# A minibinder on the face of zinc-binding protein A33

Let's begin with the surface our binder covers. On zinc-binding protein A33 from Clupeocephala, possibly just one domain of it, several strands display a mixture of aromatic, polar and charged side chains. Beside them run a stretch near the N terminus and a loop carrying a methionine.

Here is the target: MKASLYPNISMLTFDPETAHPLLTLSPERTAVTFEEGKEPGENLAERNPKRFHYYYCVMGSEGFTHGRHYWEVEVKGKTAWRVGVARADVHRGEMDSSSTLNGLWTLSLRNGSITACTHPKPTPVLSYTPPIRIGVFLDCDNEEVSFYNAVTMNPLFSFYTGTVLVPLYPFYNPCDTDEGKNCAPLSIFHPSL

And here is our starting minibinder, 63 residues long: MKKYGFTEEELEKDAEKVVELYKKHNSFVTEESIKLLDELLDKYGEIIRYAILNVYLFKLKRR

Predicted structure:
Amino acid sequence: MKASLYPNISMLTFDPETAHPLLTLSPERTAVTFEEGKEPGENLAERNPKRFHYYYCVMGSEGFTHGRHYWEVEVKGKTAWRVGVARADVHRGEMDSSSTLNGLWTLSLRNGSITACTHPKPTPVLSYTPPIRIGVFLDCDNEEVSFYNAVTMNPLFSFYTGTVLVPLYPFYNPCDTDEGKNCAPLSIFHPSL
Amino acid sequence: MKKYGFTEEELEKDAEKVVELYKKHNSFVTEESIKLLDELLDKYGEIIRYAILNVYLFKLKRR
């Protein structure tokens, strides 16, 4: 197997320490699902400050403070999801908005439409080819998070983050099952290079 | 580089062609670009996508 020609492509996994209790990670930690039927009741009393406890979110395995990084997320078969980048210190509970105001630079799919979660209002993202895999590009040095259809390579949306003084982490929300319509996993894609 | 019939230089040169079409059309999904990408996928397999992304994001990226 040859050394990577493209070392800036990150081979990430999900960080189980951050995962909402109702999420299930695959053994390799490259796929995540919301587990229908789990009860969030008393068994969610665990007091891990890193763990999301309101929204069904999980972080990627590595946070970044400088340089340029690229990774891919497979969203095939899903009717709802949110993916992107978050500040290391993003709030783990309920937020007034899940947007750039609160340190999230994400695209969201809901009700057949993709939006970029800008503040004060989300921005529609138009795509001729519905994405099944999304490329996320983080340029810490130029303060940018941008998104690409990983199959066509077309740009979907770009955020300017401004200066961020804490690490930025890959961020994922597979969303609930939507009465069985959204059971496909959200997967970190590792290209064979 | 080698052992499967192409060099890194050949791969990068072909990736640059796709990026040049993107610059011309402001899109990777024009008919011309899709046809070229399909040909290059047959030639190189999926590695061509990452060669294109490397040119586009890391060598030519704005700023």
């Amino acid at each position: 197997m040859k050394a990577s020609l493209y070392p800036n492509i990150s081979m990430l996994t999900f960080d189980p320490e951050t995962a909402h209790p109702l999420l299930t990670l695959s053994p390799e930690r490259t796929a995540v699902t919301f587990e229908e039927g789990k009860e969030p009741g008393e068994n969610l009393a665990e007091r891990n400050p890193k763990r999301f406890h309101y929204y069904y979110c999980v972080m990627g395995s590595e946070g970044f403070t400088h340089g340029r990084h690229y990774w891919e997320v497979e969203v095939k078969g899903k009717t709802a999801w949110r993916v992107g980048v978050a500040r290391a210190d993003v709030h783990r509970g309920e937020m007034d908005s899940s947007s750039t105001l609160n340190g999230l630079w994400t695209l969201s799919l809901r009700n057949g439409s993709i939006t970029a979660c800008t503040h004060p209002k989300p921005t529609p993202v138009l795509s001729y080819t519905p994405p099944i895999r999304i490329g996320v590009f983080l340029d810490c040095d130029n303060e940018e998070v941008s998104f690409y259809n990983a199959v066509t390579m077309n740009p979907l949306f770009s955020f300017y983050t401004g200066t961020v003084l804490v690490p930025l982490y890959p961020f994922y929300n597979p969303c609930d099952t939507d009465e069985g319509k959204n059971c496909a996993p959200l997967s970190i894609f590792h290209p064979s290079l | 580089m080698k052992k499967y019939g192409f060099t890194e230089e050949e791969l990068e040169k072909d990736a640059e062609k796709v990026v040049e079409l993107y610059k011309k059309h402001n899109s990777f999904v024009t008919e011309e670009s899709i046809k070229l990408l399909d040909e290059l996928l047959d030639k190189y397999g999926e590695i061509i996508r990452y060669a294109i992304l490397n040119v586009y994001l890391f060598k030519l990226k704005r700023r």

Every structure and binding outcome you will meet comes from a prediction model, and none has been measured.

The binder's third helix lies across target Y6, Y70, F137 and Y148, while its first two helices and the loop between them meet the target loop from T152 to P155. Each mutant is made from, and compared with, the best design so far, which I'll call the template.

## F28K+I34E

We start with F28K+I34E, and the pair comes out ahead in the prediction. In the binder's loop, F28 rests against target M153 and N154, with a backbone hydrogen bond to N154. K28 has no lasting partner, and position 34, in helix 2, has none before or after. The binder shifts, its S27 takes over the bond to N154, and its Y22 bonds to the backbone of target T152. That rearrangement may be the benefit, but we can't credit either swap alone. Both enter the template.

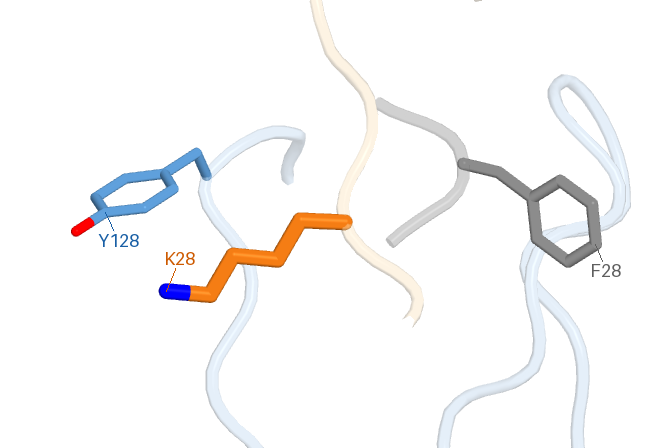
F28K near target Y128, with the old binder laid onto the new pose, the old side chain gray, the new one orange and the target blue. Dashes in these pictures mark polar contacts in a single prediction; the text follows the consensus of the predictions, so the two can differ.

## A51L+L53I

A51L+L53I, both in helix 3, is predicted to be damaging. Binder A51 only grazes target L5, and the larger leucine finds no stable contact. Isoleucine at 53 keeps target Y70, Y148 and M153, trading P7 for F137. Nearby, two hydrogen bonds disappear: binder Y50 to target E72, and binder N54 to the backbone of target S4. Perhaps the new shapes disturb how the helix sits. We keep the template.

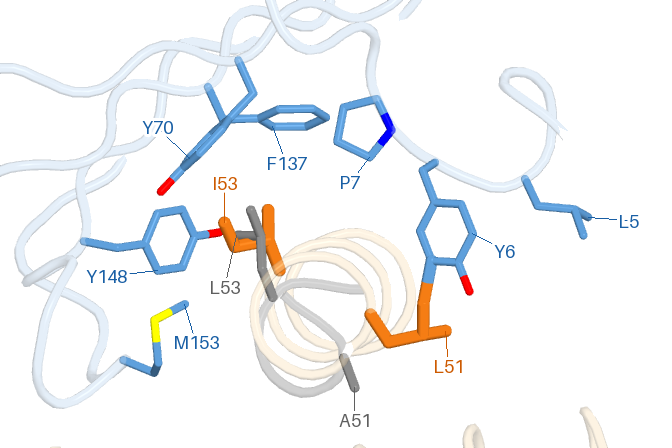
A51L+L53I with target L5, Y6, P7, Y70, F137, Y148 and M153.

## E8R

Reversing a charge in helix 1 with E8R leaves the prediction about level. Both side chains lie against target L5. Arginine adds a hydrogen bond to target S4, while binder N54 loses its own to that residue's backbone. The two effects may cancel, and E8 stays.

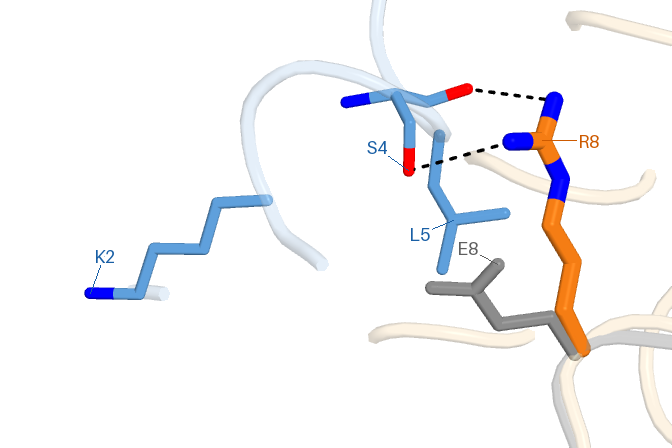
E8R beside target K2, S4 and L5.

## S27D

Back in the binder's loop, S27D is predicted to be advantageous. Like serine, aspartate touches target P155 and bonds through its backbone to target N154, so the local contacts don't explain the gain. Further away, binder R49 picks up target M153, and binder L57 picks up target P7. Aspartate often stabilizes turns, and it may steady this loop. We carry D27 forward.

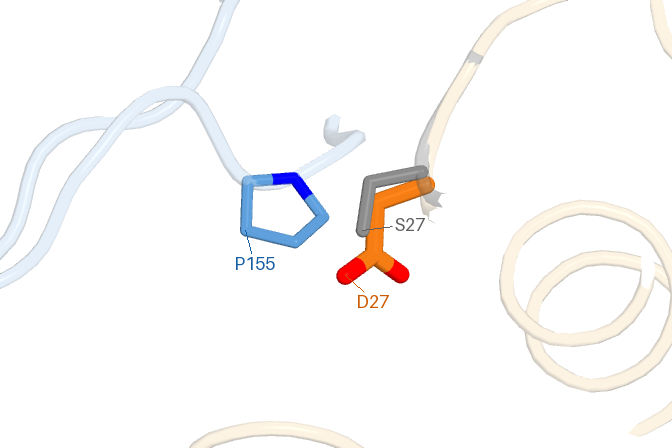
S27D next to target P155.

## E8A+I47A

With E8A+I47A, the design is less likely to bind, by the model. Binder E8 leans on target L5, and I47, in helix 3, covers target L5 and Y6. Neither alanine holds those contacts. The pose moves, and binder Y50 slips off target I9 and E72. The target's N-terminal stretch seems to need some bulk against it, though we can't divide the blame between the swaps. Neither is kept.

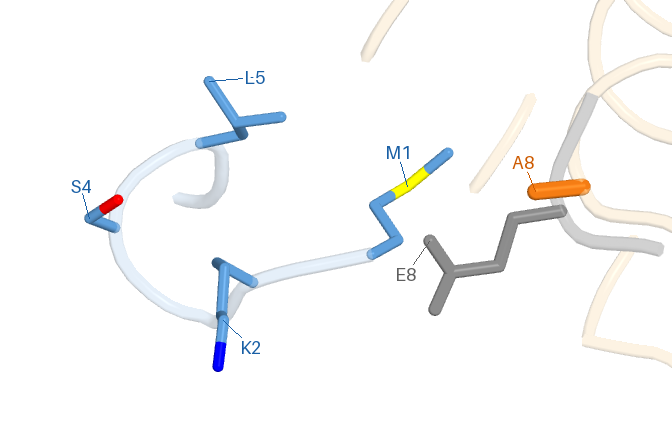
E8A with target M1, K2, S4 and L5.

## L57P

L57P, in helix 3, comes out behind in the prediction. Leucine reaches target P7, F137 and Y148, whereas proline reaches only F137. The binder repositions, and its V29 loses target N154. Remember that proline lacks the backbone hydrogen a helix uses for bonding, so distortion probably adds to the lost packing. The template is unchanged.

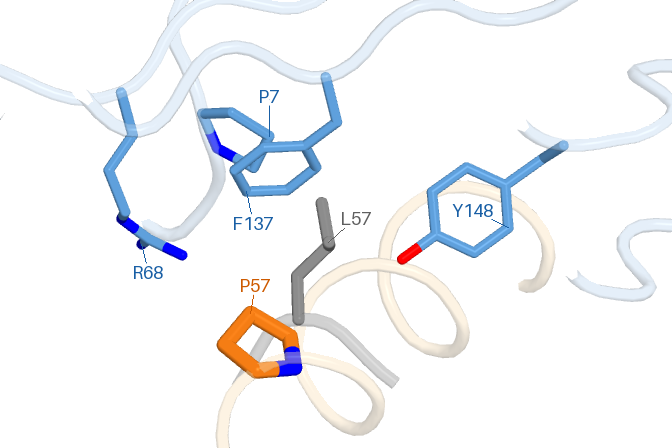
L57P among target P7, R68, F137 and Y148.

## Y22Q+L57F

The mutant Y22Q+L57F is far inferior by the score. In helix 1, glutamine preserves tyrosine's hydrogen bond to the backbone of target T152 and its contact with N154, but stops packing against T152. Phenylalanine at 57 retains leucine's partners and adds target Y70, while binder Y50 loses its bond to target E72. Removing one ring could cost support, and adding the other could crowd the helix. This pair can't tell us which, and we take neither.

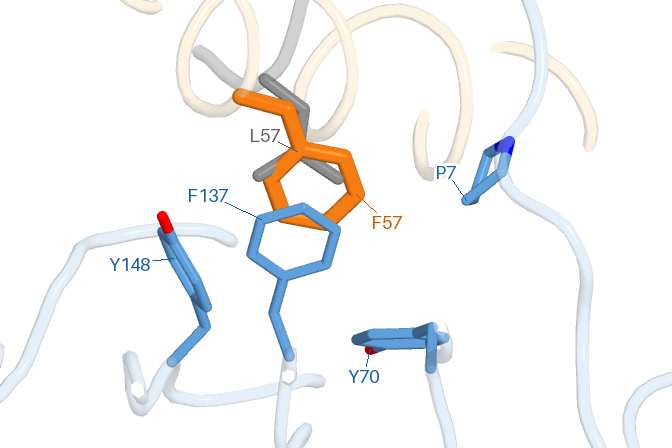
L57F with target P7, Y70, F137 and Y148.

## E8L

E8L is predicted to be tolerated, with no clear gain. Leucine meets target L5 just as glutamate does. Since arginine also serves here, I read this as a contact made by side-chain carbons, with little regard for charge. The template keeps E8.

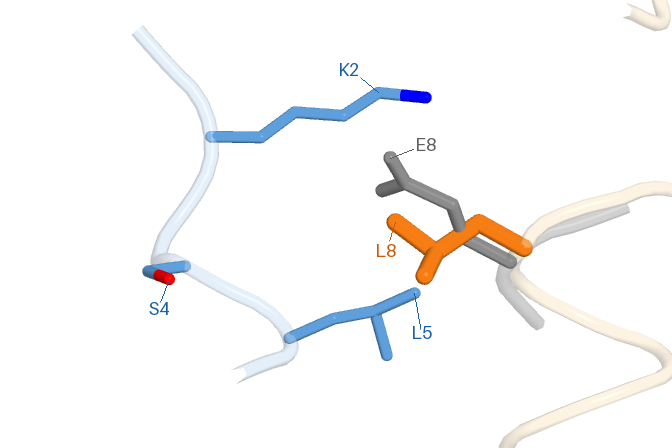
E8L alongside target K2, S4 and L5.

## L37A

In helix 2, L37A falls far behind in the prediction. Leucine touches target T152, and alanine loses that contact. The binder also shifts, and its Y22 gives up both its packing and its hydrogen bond at T152. So a residue with a modest footprint may be bracing this whole side of the interface. We retain L37.

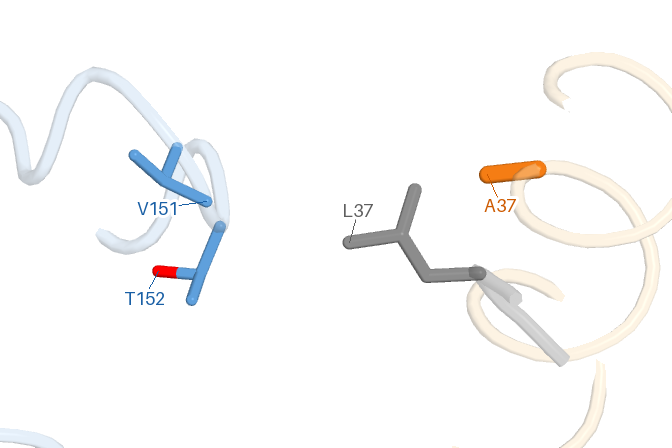
L37A opposite target V151 and T152.

## K61L

K61L, near the end of helix 3, makes little difference to the prediction. In the template, this lysine sits near target R68, another positive charge. Leucine removes that potential repulsion but finds nothing to hold, which suggests the like charges cost little. K61 remains.

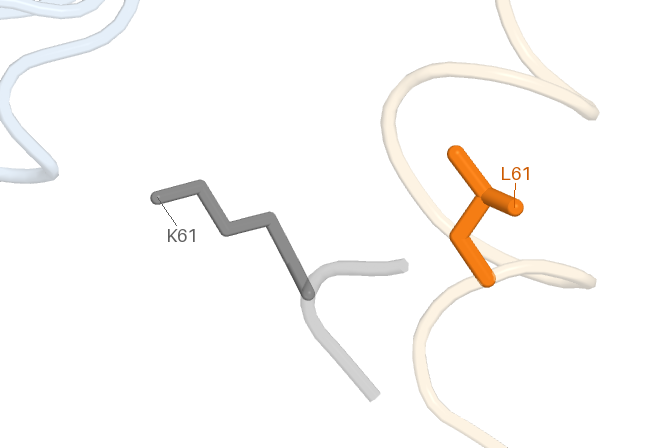
K61L, with the old binder laid onto the new pose and no target residue close enough to draw.

## D42N

By the score, D42N roughly ties with the template. Neither side chain at this helix 2 position engages the target steadily, so removing the charge presumably leaves the interface alone. We don't adopt it.

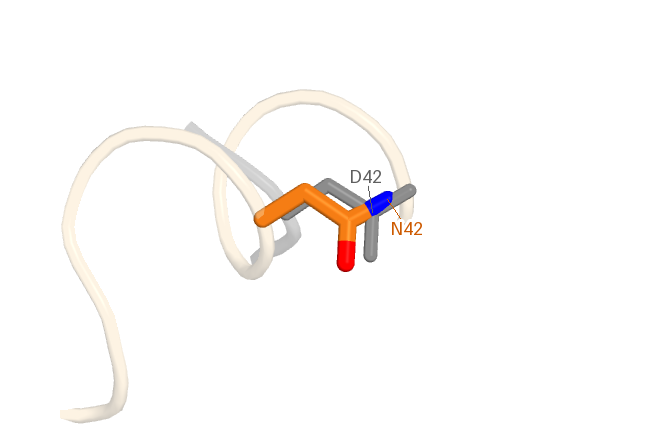
D42N, with no target residue near enough to show.

## D27G

The model finds D27G less likely to bind. Glycine still makes the backbone hydrogen bond to target N154, but without a side chain it loses target P155. Binder L11 also parts from target L5. Serine and aspartate both touch P155, and both restrain a loop more than glycine does, so packing and flexibility could each matter. D27 stays.

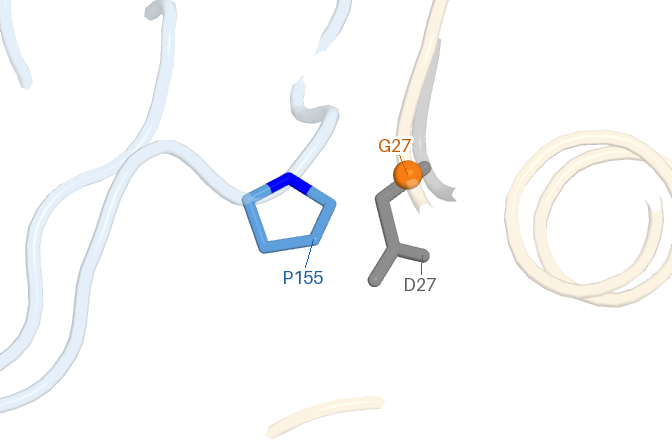
D27G beside target P155.

## D27G+R49I

D27G+R49I is predicted to be severely damaging. The model can't place this binder reliably, so we have only the old contacts to reason from. R49, in helix 3, lies against target V151 and M153 and hydrogen-bonds to the V151 backbone, despite the positive target R133 nearby. Because D27G alone does less harm, R49I probably accounts for the extra damage, at least in this combination. Isoleucine has neither arginine's reach nor its side-chain hydrogen bond donors. The template stands.

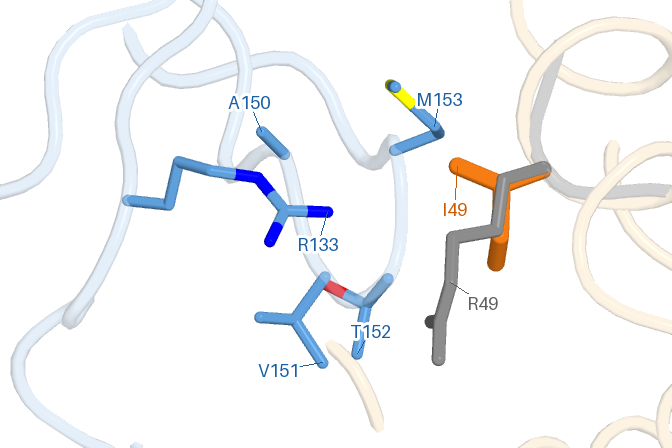
R49I, with the mutant laid onto the earlier design's pose, near target R133, A150, V151, T152 and M153.

## L57E

L57E is superior by the score. Glutamate gives up leucine's contact with target P7, but still lies against target F137 and Y148, and adds hydrogen bonds to target S146 and Y148. Binder K61 now bonds to S146 too, and binder L53 gains target F137. Think of glutamate as a carbon stem with a polar tip: the stem suits the rings, and the tip suits the hydroxyls. That apparently outweighs the like charge of nearby target D139. E57 joins the template.

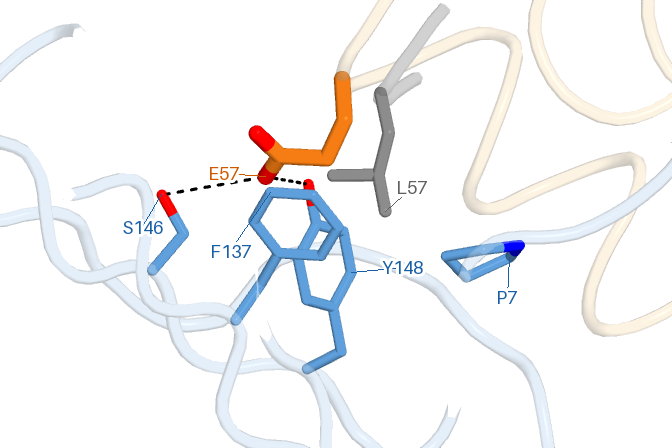
L57E with target P7, F137, S146 and Y148.

## E57F

At the same position, E57F comes out behind in the prediction. The ring adds target P7 and Y70 but can't make glutamate's hydrogen bonds. Binder Y50 also loses its bond to target E72, as it does in Y22Q+L57F, so broader packing seems a poor trade for these polar contacts. That double mutant falls further, against a weaker template, which suggests Y22Q carries a cost of its own. We keep E57.

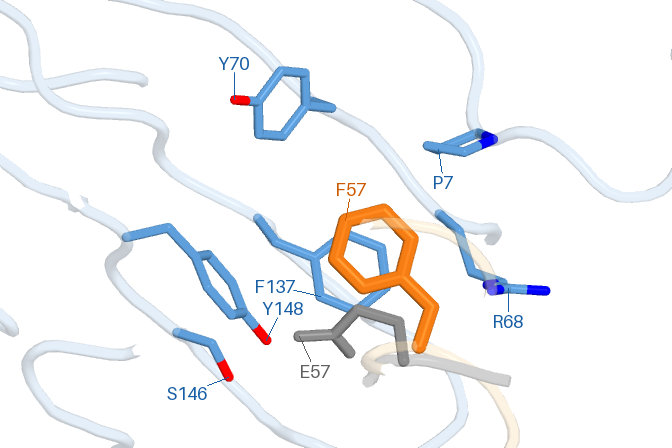
E57F among target P7, R68, Y70, F137, S146 and Y148.

## S27D+F28K+I34E+L57E

The best design of the series carries S27D+F28K+I34E+L57E. It comes out far ahead of the start in the prediction, and its interface is modelled with confidence.

Here is its sequence: MKKYGFTEEELEKDAEKVVELYKKHNDKVTEESEKLLDELLDKYGEIIRYAILNVYEFKLKRR

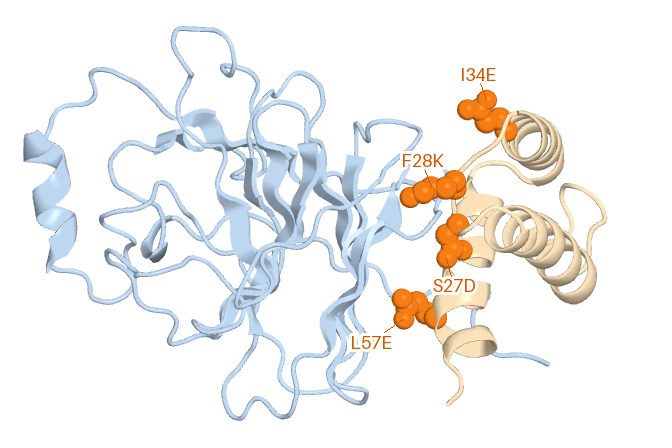
The whole final complex, with the target pale blue, the binder pale orange and the side chains that differ from the start as orange spheres.

So what does this target want? The predictions favor a helix laying hydrophobic side chains, here I47, Y50, L53 and F58, across target Y6, Y70 and F137, with well-placed polar groups among them. Binder Y50 bonds to target E72, arginine at 49 reaches the backbone of target V151, and glutamate at 57 meets target S146 and Y148, outperforming leucine and phenylalanine.

Along the target loop from T152 to P155, they favor tyrosine at binder position 22, aspartate at 27 and leucine at 37. Binder positions 8, 42 and 61 tolerate the single swaps tried.

Avoid proline in the contact helix, glycine at 27, and trimming 37, or 8 and 47 together, to alanine. And be wary of hydrophobic swaps that sacrifice hydrogen bonds, because on this surface the predictions favor packing that keeps those bonds intact.